The target, a family 4 glycosyltransferase from the Terrabacteria group: MIADKWSLEKDSYILFLGRIVPEKGVHYLIEAFKRLDTDKKLVIAGGASDSAEYYESIKQAATGDQRIILTGFIEGRELEELYSNAYIYVLPSDLEGMPMSLLEALAYGCCCLTSNIAECADVLCDESGMMHGVTFRHGDVNDLADKLGELLVDVGKVRKIKTGAAGYITGRYSWDKVVQATLKLYRGADK

The starting design, a 65-residue minibinder: MSLLLENAIEFVRFLARLAARGVLSKEELRRRLEEIARYFEEHVDDEEEREELRRVIREVEERFQ

A model of the two together, with the target as the first chain:
């Protein structure tokens, strides 16, 4: 399905999937990706939601790089196929409440690269302190480009992370974590 | 709608998607949904919010009968 529609094959692309709104930081990802010498595509899956002006700026930022694909809203089997075949999944957010797209990506066995905001890093870090993905400094396009570049060449690391991702998130992510994440947002709103 | 209710509904739907894809068994789905429901019955005073979560859980459970 994705092969026919966008000429995508397994491991041929980097994936963002979610609402295209400023706090998700897609603009950081596009800027970092354009610096990289790779034959992989960048797939940006999602719709404008309430941020039409931002979405237009993302389209403009993508202009001139034929490797960048904007799919629009994706659901159902196409969504499952995109997660299942991605080389890496990237969530470059400045702000998250409960990053459900990250949980889904892990459940589909993605190698996830996220910003290091607490809401993303806490999902990736298990009780022993082991990371089940990679982080970059939020808002830091240079660090994002560095981490992308490293993952693009270290296929063994990417495969290792993918192999463990679904088991990790389905065995560990719990209602208690949802409650704790909610309480952190209330505390943050007070400040 | 409170943030807790919003996050609970999103988590319930996330679990349902995992179950639909075979990543989470039906038995595991049931156990996790019961945990969330129990938390709401024990810690959430707003009856409208408790009823809304019950409704969402019922919809998911009906899908996986």
């Amino acid at each position: 399905m994705i092969a026919d529609k966008w000429s995508l094959e397994k491991d041929s692309y980097i994936l963002f999937l979610g609402r295209i709104v400023p706090e998700k930081g897609v603009h950081y990802l596009i800027e970092a990706f354009k610096r990289l010498d790779t034959d992989k595509k960048l797939v940006i899956a999602g719709g404008a939601s309430d941020s039409a002006e931002y979405y237009e700026s993302i389209k403009q930022a993508a202009t001139g790089d034929q490797r960048i694909i904007l799919t629009g809203f994706i659901e159902g089997r196409e969504l499952e196929e995109l997660y299942s075949n991605a080389y890496i999944y990237v969530l470059p957010s400045d702000l998250e409440g409960m990053p459900m797209s990250l949980l889904e990506a892990l459940a589909y066995g993605c190698c996830c690269l996220t910003s290091n905001i607490a809401e993303c890093a806490d999902v990736l870090c298990d009780e022993s302190g082991m990371m089940h993905g990679v982080t970059f400094r939020h808002g830091d396009v240079n660090d994002l480009a560095d981490k992308l570049g490293e993952l693009l060449v270290d296929v063994g690391k990417v495969r290792k992370i993918k192999t463990g991702a679904a088991g990790y998130i389905t065995g560990r992510y719990s209602w208690d974590k949802v409650v704790q994440a909610t309480l952190k947002l209330y505390r943050g709103a007070d400040k | 709608m409170s943030l807790l209710l919003e996050n609970a509904i999103e988590f319930v739907r996330f679990l349902a998607r995992l179950a639909a894809r075979g990543v989470l068994s039906k038995e595991e789905l049931r156990r996790r949904l019961e945990e969330i429901a129990r938390y709401f019955e024990e810690h959430v005073d707003d009856e409208e919010e408790r009823e809304e979560l019950r409704r969402v859980i019922r919809e998911v459970e009906e899908r996986f009968q």

The site was largely hydrophobic. The binder's first helix lay across target M100, L103, Y173, W175, V178 and T182, reaching target L185 and Y186 at one end and target E104 and Y108 at the other. Its second helix also met target W175. Nothing was measured in a lab: every structure and outcome here was computed. Each design was made from the best one so far, called the reference.

## Design 1: N7→Q + R32→Q + E35→D

Binder N7, in helix 1, hydrogen-bonded to target T182. In helix 2, R32 bonded to the backbone of target T170 and Y173, and E35 lay against target W175, near D176. The mutations made a far better predicted binder, which became the reference.

Q7 kept the hydrogen bond and reached target M100, while Q32 and D35 only grazed the surface. Added packing and less repulsion from target D176 may have helped, though neither was isolated.

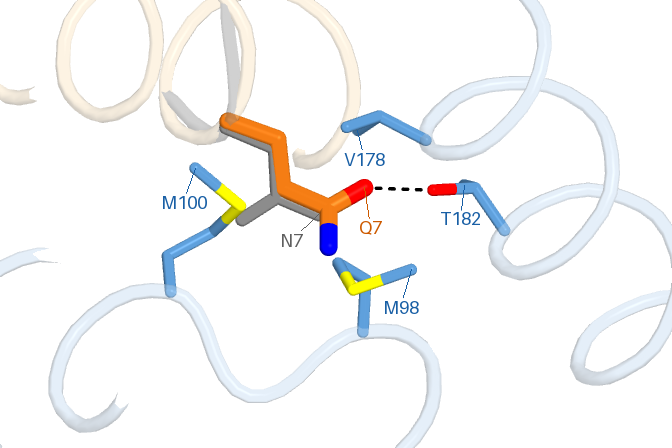
N7→Q near target M98, M100, V178 and T182, with the old side chain in gray overlaid on the new pose, the new one orange and target residues blue. Only one of the repeated predictions is pictured each time, with dashes for its possible hydrogen bonds; the discussion ignores those that don't recur across predictions.

## Design 2: L3→Y + Q7→F + F14→I

Along helix 1, L3 skimmed target Y186, Q7 met target M100 and T182, and F14 touched target L103, A107 and I169. When the mutations were modeled, the complex was greatly destabilized.

The binder could not be placed reliably. The new rings may have crowded the interface, or isoleucine may have covered too little of it.

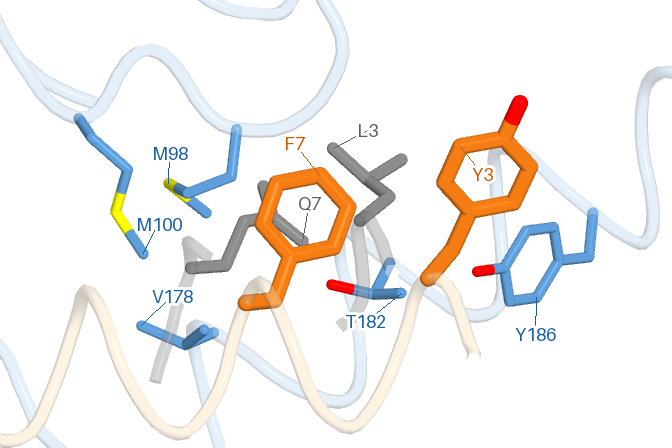
Q7→F + L3→Y near target M98, M100, T182 and Y186.

## Design 3: V23→Q + K26→R + I36→V

The binder's loop residue V23 contacted target A166 and T170. In helix 2, K26 had no lasting partner and I36 touched target W175. Predicted affinity increased, and this design became the reference.

Q23 hydrogen-bonded to the backbone of target A107, V36 still met target W175, and binder L3 and L4 regained contacts with target T182 that design 1 had lost. The glutamine amide may have anchored the loop, but its share was not separated.

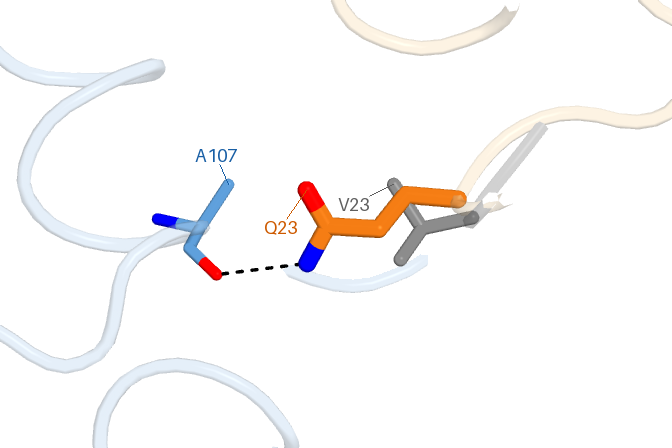
V23→Q beside target A107, with the old binder overlaid on the new pose.

## Design 4: F11→M + L15→Y + R21→K

In helix 1, F11 sat among target M100, S174, W175 and V178, and L15 touched target Y173. Binder R21 formed a salt bridge with target E104 and a hydrogen bond with Y108. The predicted effect on binding was to weaken it severely.

No dependable pose emerged. Flexible methionine may have filled the center less well than a rigid ring, although either other mutation could have contributed.

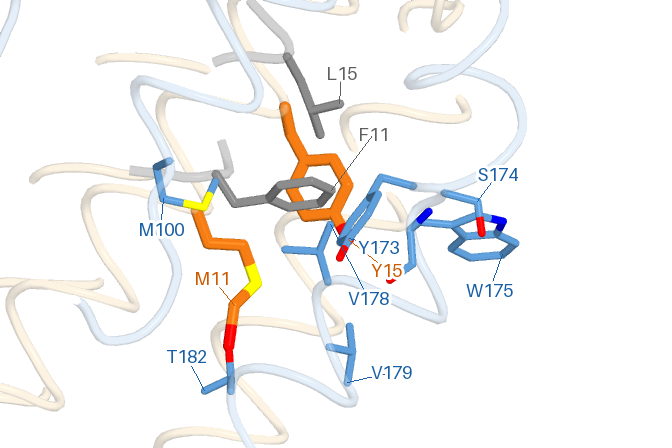
F11→M + L15→Y near target M100, Y173, W175 and V178.

## Design 5: A37→R + V56→I + E59→R

A37 in helix 2, like V56 and E59 in helix 3, made no persistent target contact. The mutations gave a predicted binder about equivalent to the reference and were not kept.

The new side chains also stayed off the interface, which probably explained the tolerance.

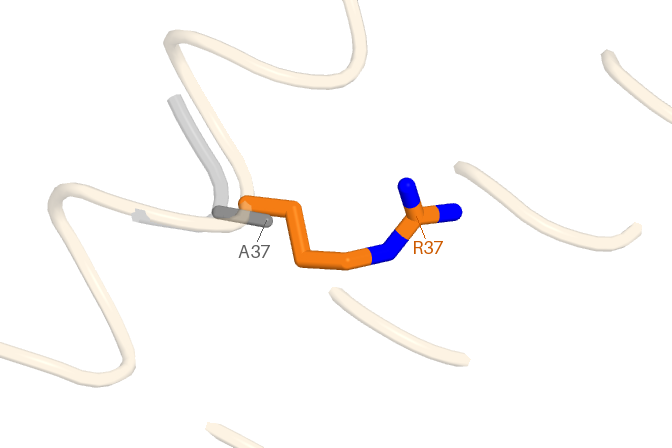
A37→R, with no target residue near enough to draw.

## Design 6: F11→A + L18→K + Q32→E

Binder F11 occupied the patch around target M100 and W175. Binder L18 rested on target Y173, whose backbone now hydrogen-bonded to binder Q32. The modeled complex was strongly destabilized.

Its geometry was uncertain. Alanine plausibly left a cavity, while the other mutations put charges, which are costly to bury, beside target Y173.

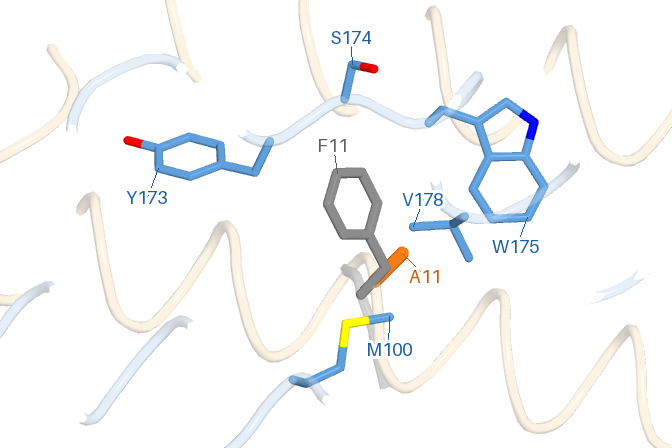
F11→A overlaid on the reference pose, near target M100, Y173, W175 and V178.

## Design 7: E6→K + D35→E + V36→P + F40→N

E6 in helix 1 brushed target R19. In helix 2, V36 and F40 pressed against target W175, which D35 only grazed. Predicted affinity fell sharply.

K6 and N40 had no steady partners. P36 and E35 touched target W175, but E35 again approached the negative target D176. Charge repulsion, the missing ring and proline's strain on a helix were all plausible causes.

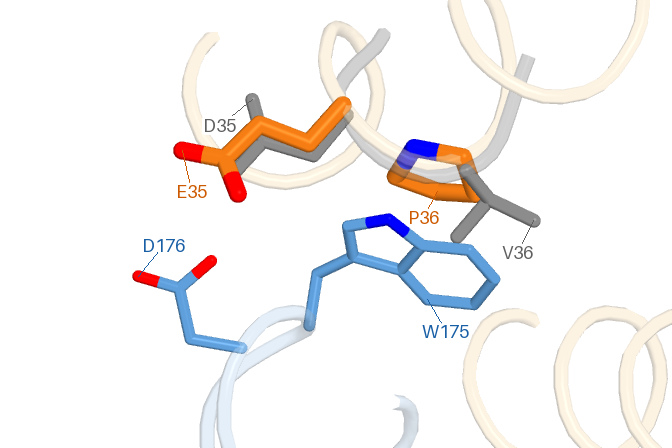
D35→E + V36→P beside target W175 and D176.

## Design 8: F11→M + R17→M + L18→E

In helix 1, F11 covered the central hydrophobic patch, R17 formed a salt bridge with target E104, and L18 met target Y173. The mutations were predicted to weaken binding greatly.

No trustworthy pose was found. Methionine could supply neither the ring nor the positive charge, and glutamate probably suited the target's tyrosine less than leucine had.

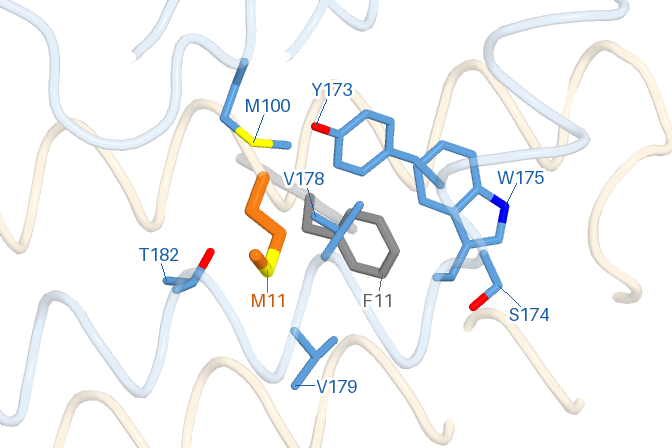
F11→M near target M100, Y173, W175 and V178.

## Design 9: R30→F + E34→D + L53→V + E59→R

R30 and E34 in helix 2, and L53 and E59 in helix 3, had no stable target contacts. The mutations made a better predicted binder, and all were carried into the new reference.

The replacements did not engage the target either, so contacts did not explain the gain.

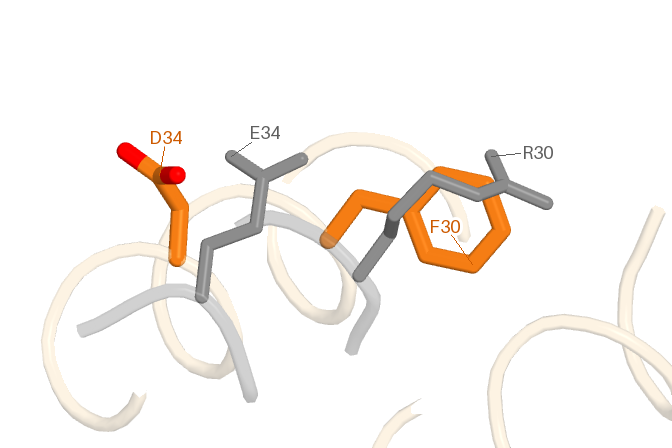
R30→F + E34→D, with no target residue within drawing range.

## Design 10: L4→M + L15→A + F40→L

Binder L4 touched target W175 and T182, binder L15 touched target Y173, and binder F40 flanked target W175. In the model, the complex was heavily destabilized.

M4 additionally reached target V179 and L183, but A15 and L40 fell out of contact, and binder L18 left target Y173. The extra reach apparently could not offset the lost cover on the target's aromatic rings.

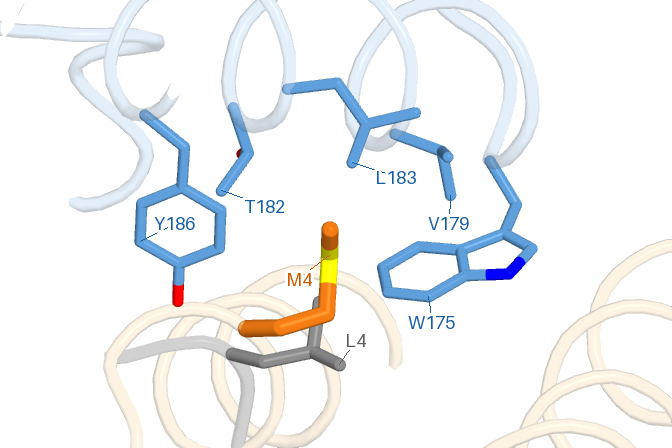
L4→M near target W175, V179, T182 and L183, with the old binder overlaid on the new pose.

## Design 11: L3→M + L4→W + Q32→A

At the start of helix 1, L3 met target T182, L185 and Y186, and L4 met target W175 and T182. Binder Q32 bonded to the backbone of target Y173. Computed affinity dropped far below that of the reference.

The binder adopted a different pose, with M3 on target L95, W4 on target L185 and A32 on target L183. Tryptophan may have been too bulky for the original fit.

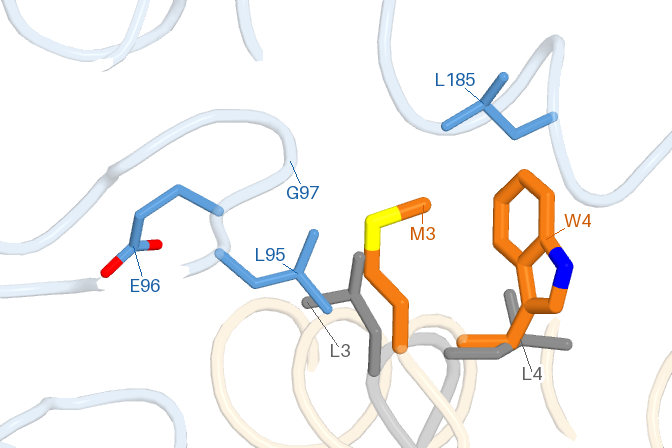
L3→M + L4→W near target L95, E96, G97 and L185, with the old binder overlaid on the new pose.

## Design 12: Q32→R + D34→E + E52→I

Binder Q32 held the backbone of target Y173, while D34 in helix 2 and E52 in helix 3 lay off the interface. The computed effect was much weaker binding.

R32 bonded to the backbone of target G171 and Y173, yet binder F14, L15 and L18 all lost contact with that tyrosine. The added hydrogen bond may have been worth less than this packing.

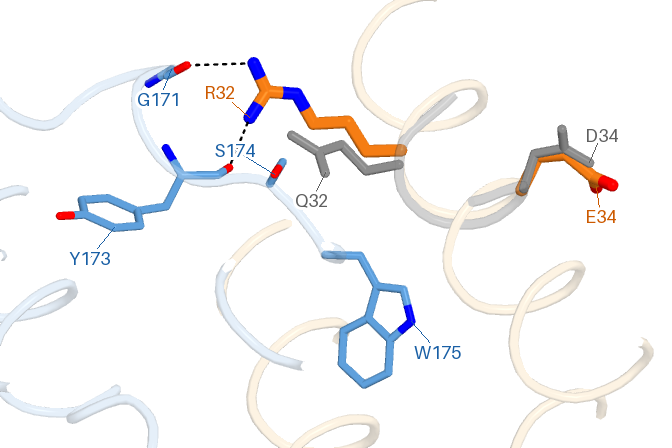
Q32→R + D34→E, shown with target G171, Y173, S174 and W175.

## Design 13: A8→V + L15→K + R21→A

Along helix 1, A8 touched target W175, L15 touched target Y173, and R21 lay against and hydrogen-bonded to target Y108. The mutations made a far poorer predicted binder than the reference.

V8 kept its contact and K15 bonded to the backbone of target Y173, but A21 had no partner and binder R17 lost its salt bridge to target E104. Again, a polar bond seemed a poor trade for packing, though the lost arginine contacts may have mattered as much.

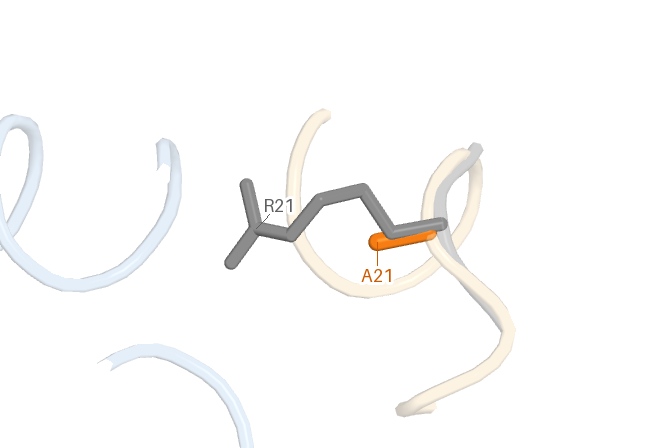
R21→A, with the old binder overlaid on the new pose and no target residue near enough to draw.

## Design 14: Q7→V + F14→Y + L18→M + V36→S

Binder Q7 now bonded to the backbone of target M98, and binder F14 sat among target L103, E104 and Y173. Binder L18 and V36 met target Y173 and W175, respectively. When these mutations were modeled, the complex was severely destabilized.

The pose was unresolved. Valine lacked the amide, and the tyrosine and serine hydroxyls may have suited their largely nonpolar surroundings poorly.

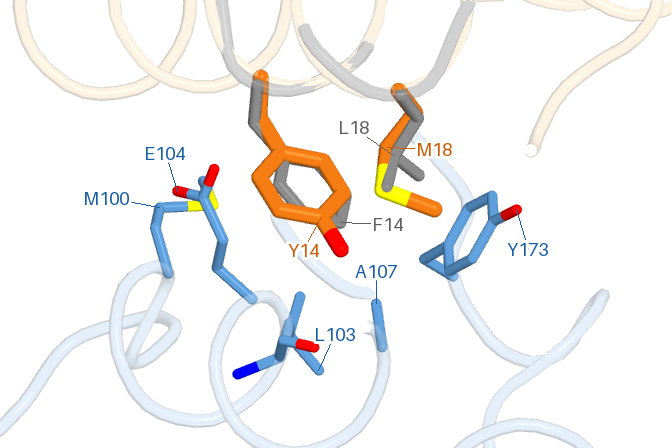
F14→Y + L18→M overlaid on the reference pose, near target L103, E104, A107 and Y173.

## Design 15: S2→L + L4→H + R17→Y

S2, just before helix 1, skimmed target Y186. Within the helix, L4 lay against target W175 and T182, and R17 paired with target E104. Predicted affinity decreased steeply.

New contacts could not be assigned reliably. Tyrosine could not form the salt bridge, and histidine was perhaps too polar to replace leucine.

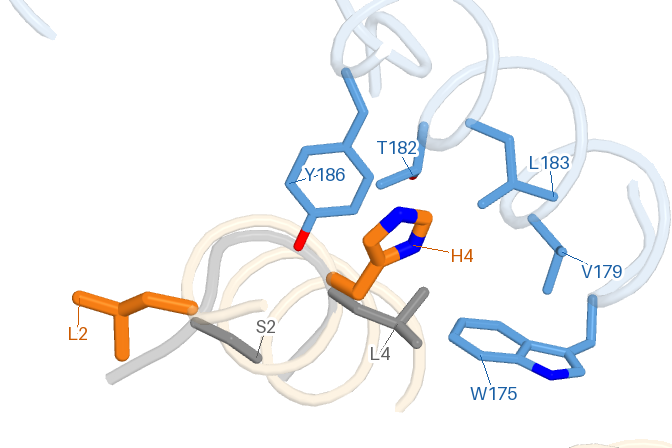
L4→H + S2→L overlaid on the reference pose, near target W175, T182 and Y186.

## What the predictions favored

Design 9 was the best overall, predicted to bind far better than the start. It carried N7→Q + V23→Q + K26→R + R30→F + R32→Q + E34→D + E35→D + I36→V + L53→V + E59→R.

Its sequence: MSLLLEQAIEFVRFLARLAARGQLSREELFRQLDDVARYFEEHVDDEEEREEVRRVIRRVEERFQ

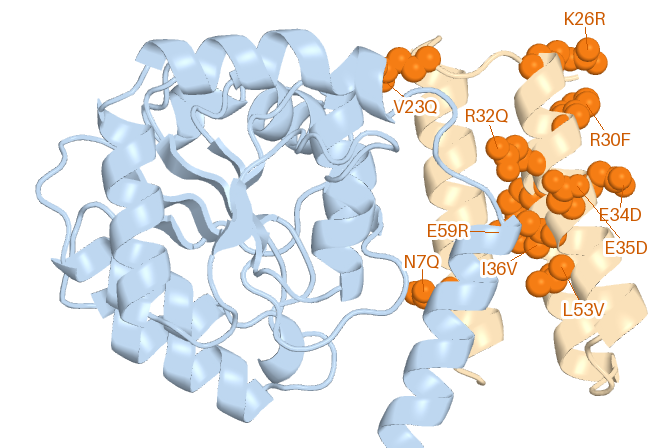
The final complex, with the target pale blue, the binder pale orange and side chains that differ from the start as orange spheres.

Because mutations came in groups, preferences at single positions remained inferences. The predictions favored a hydrophobic stripe along binder helix 1: leucines at 3 and 4 near target T182, phenylalanine at 11 between target M100 and W175, and F14, L15 and L18 around target Y173. Binder A8, V36, Y39 and F40 supplied nonpolar cover for target W175.

Around that core, they favored binder arginines at 17 and 21 for target E104 and Y108, and glutamines at 7, 23 and 32 for the target's backbone. They argued against removing the ring at binder position 11, putting charges at 15 or 18, a bulky ring at 4, proline in helix 2, or a long acidic side chain near target D176. Extra hydrogen bonds or contacts did not rescue designs that loosened the packing around target Y173.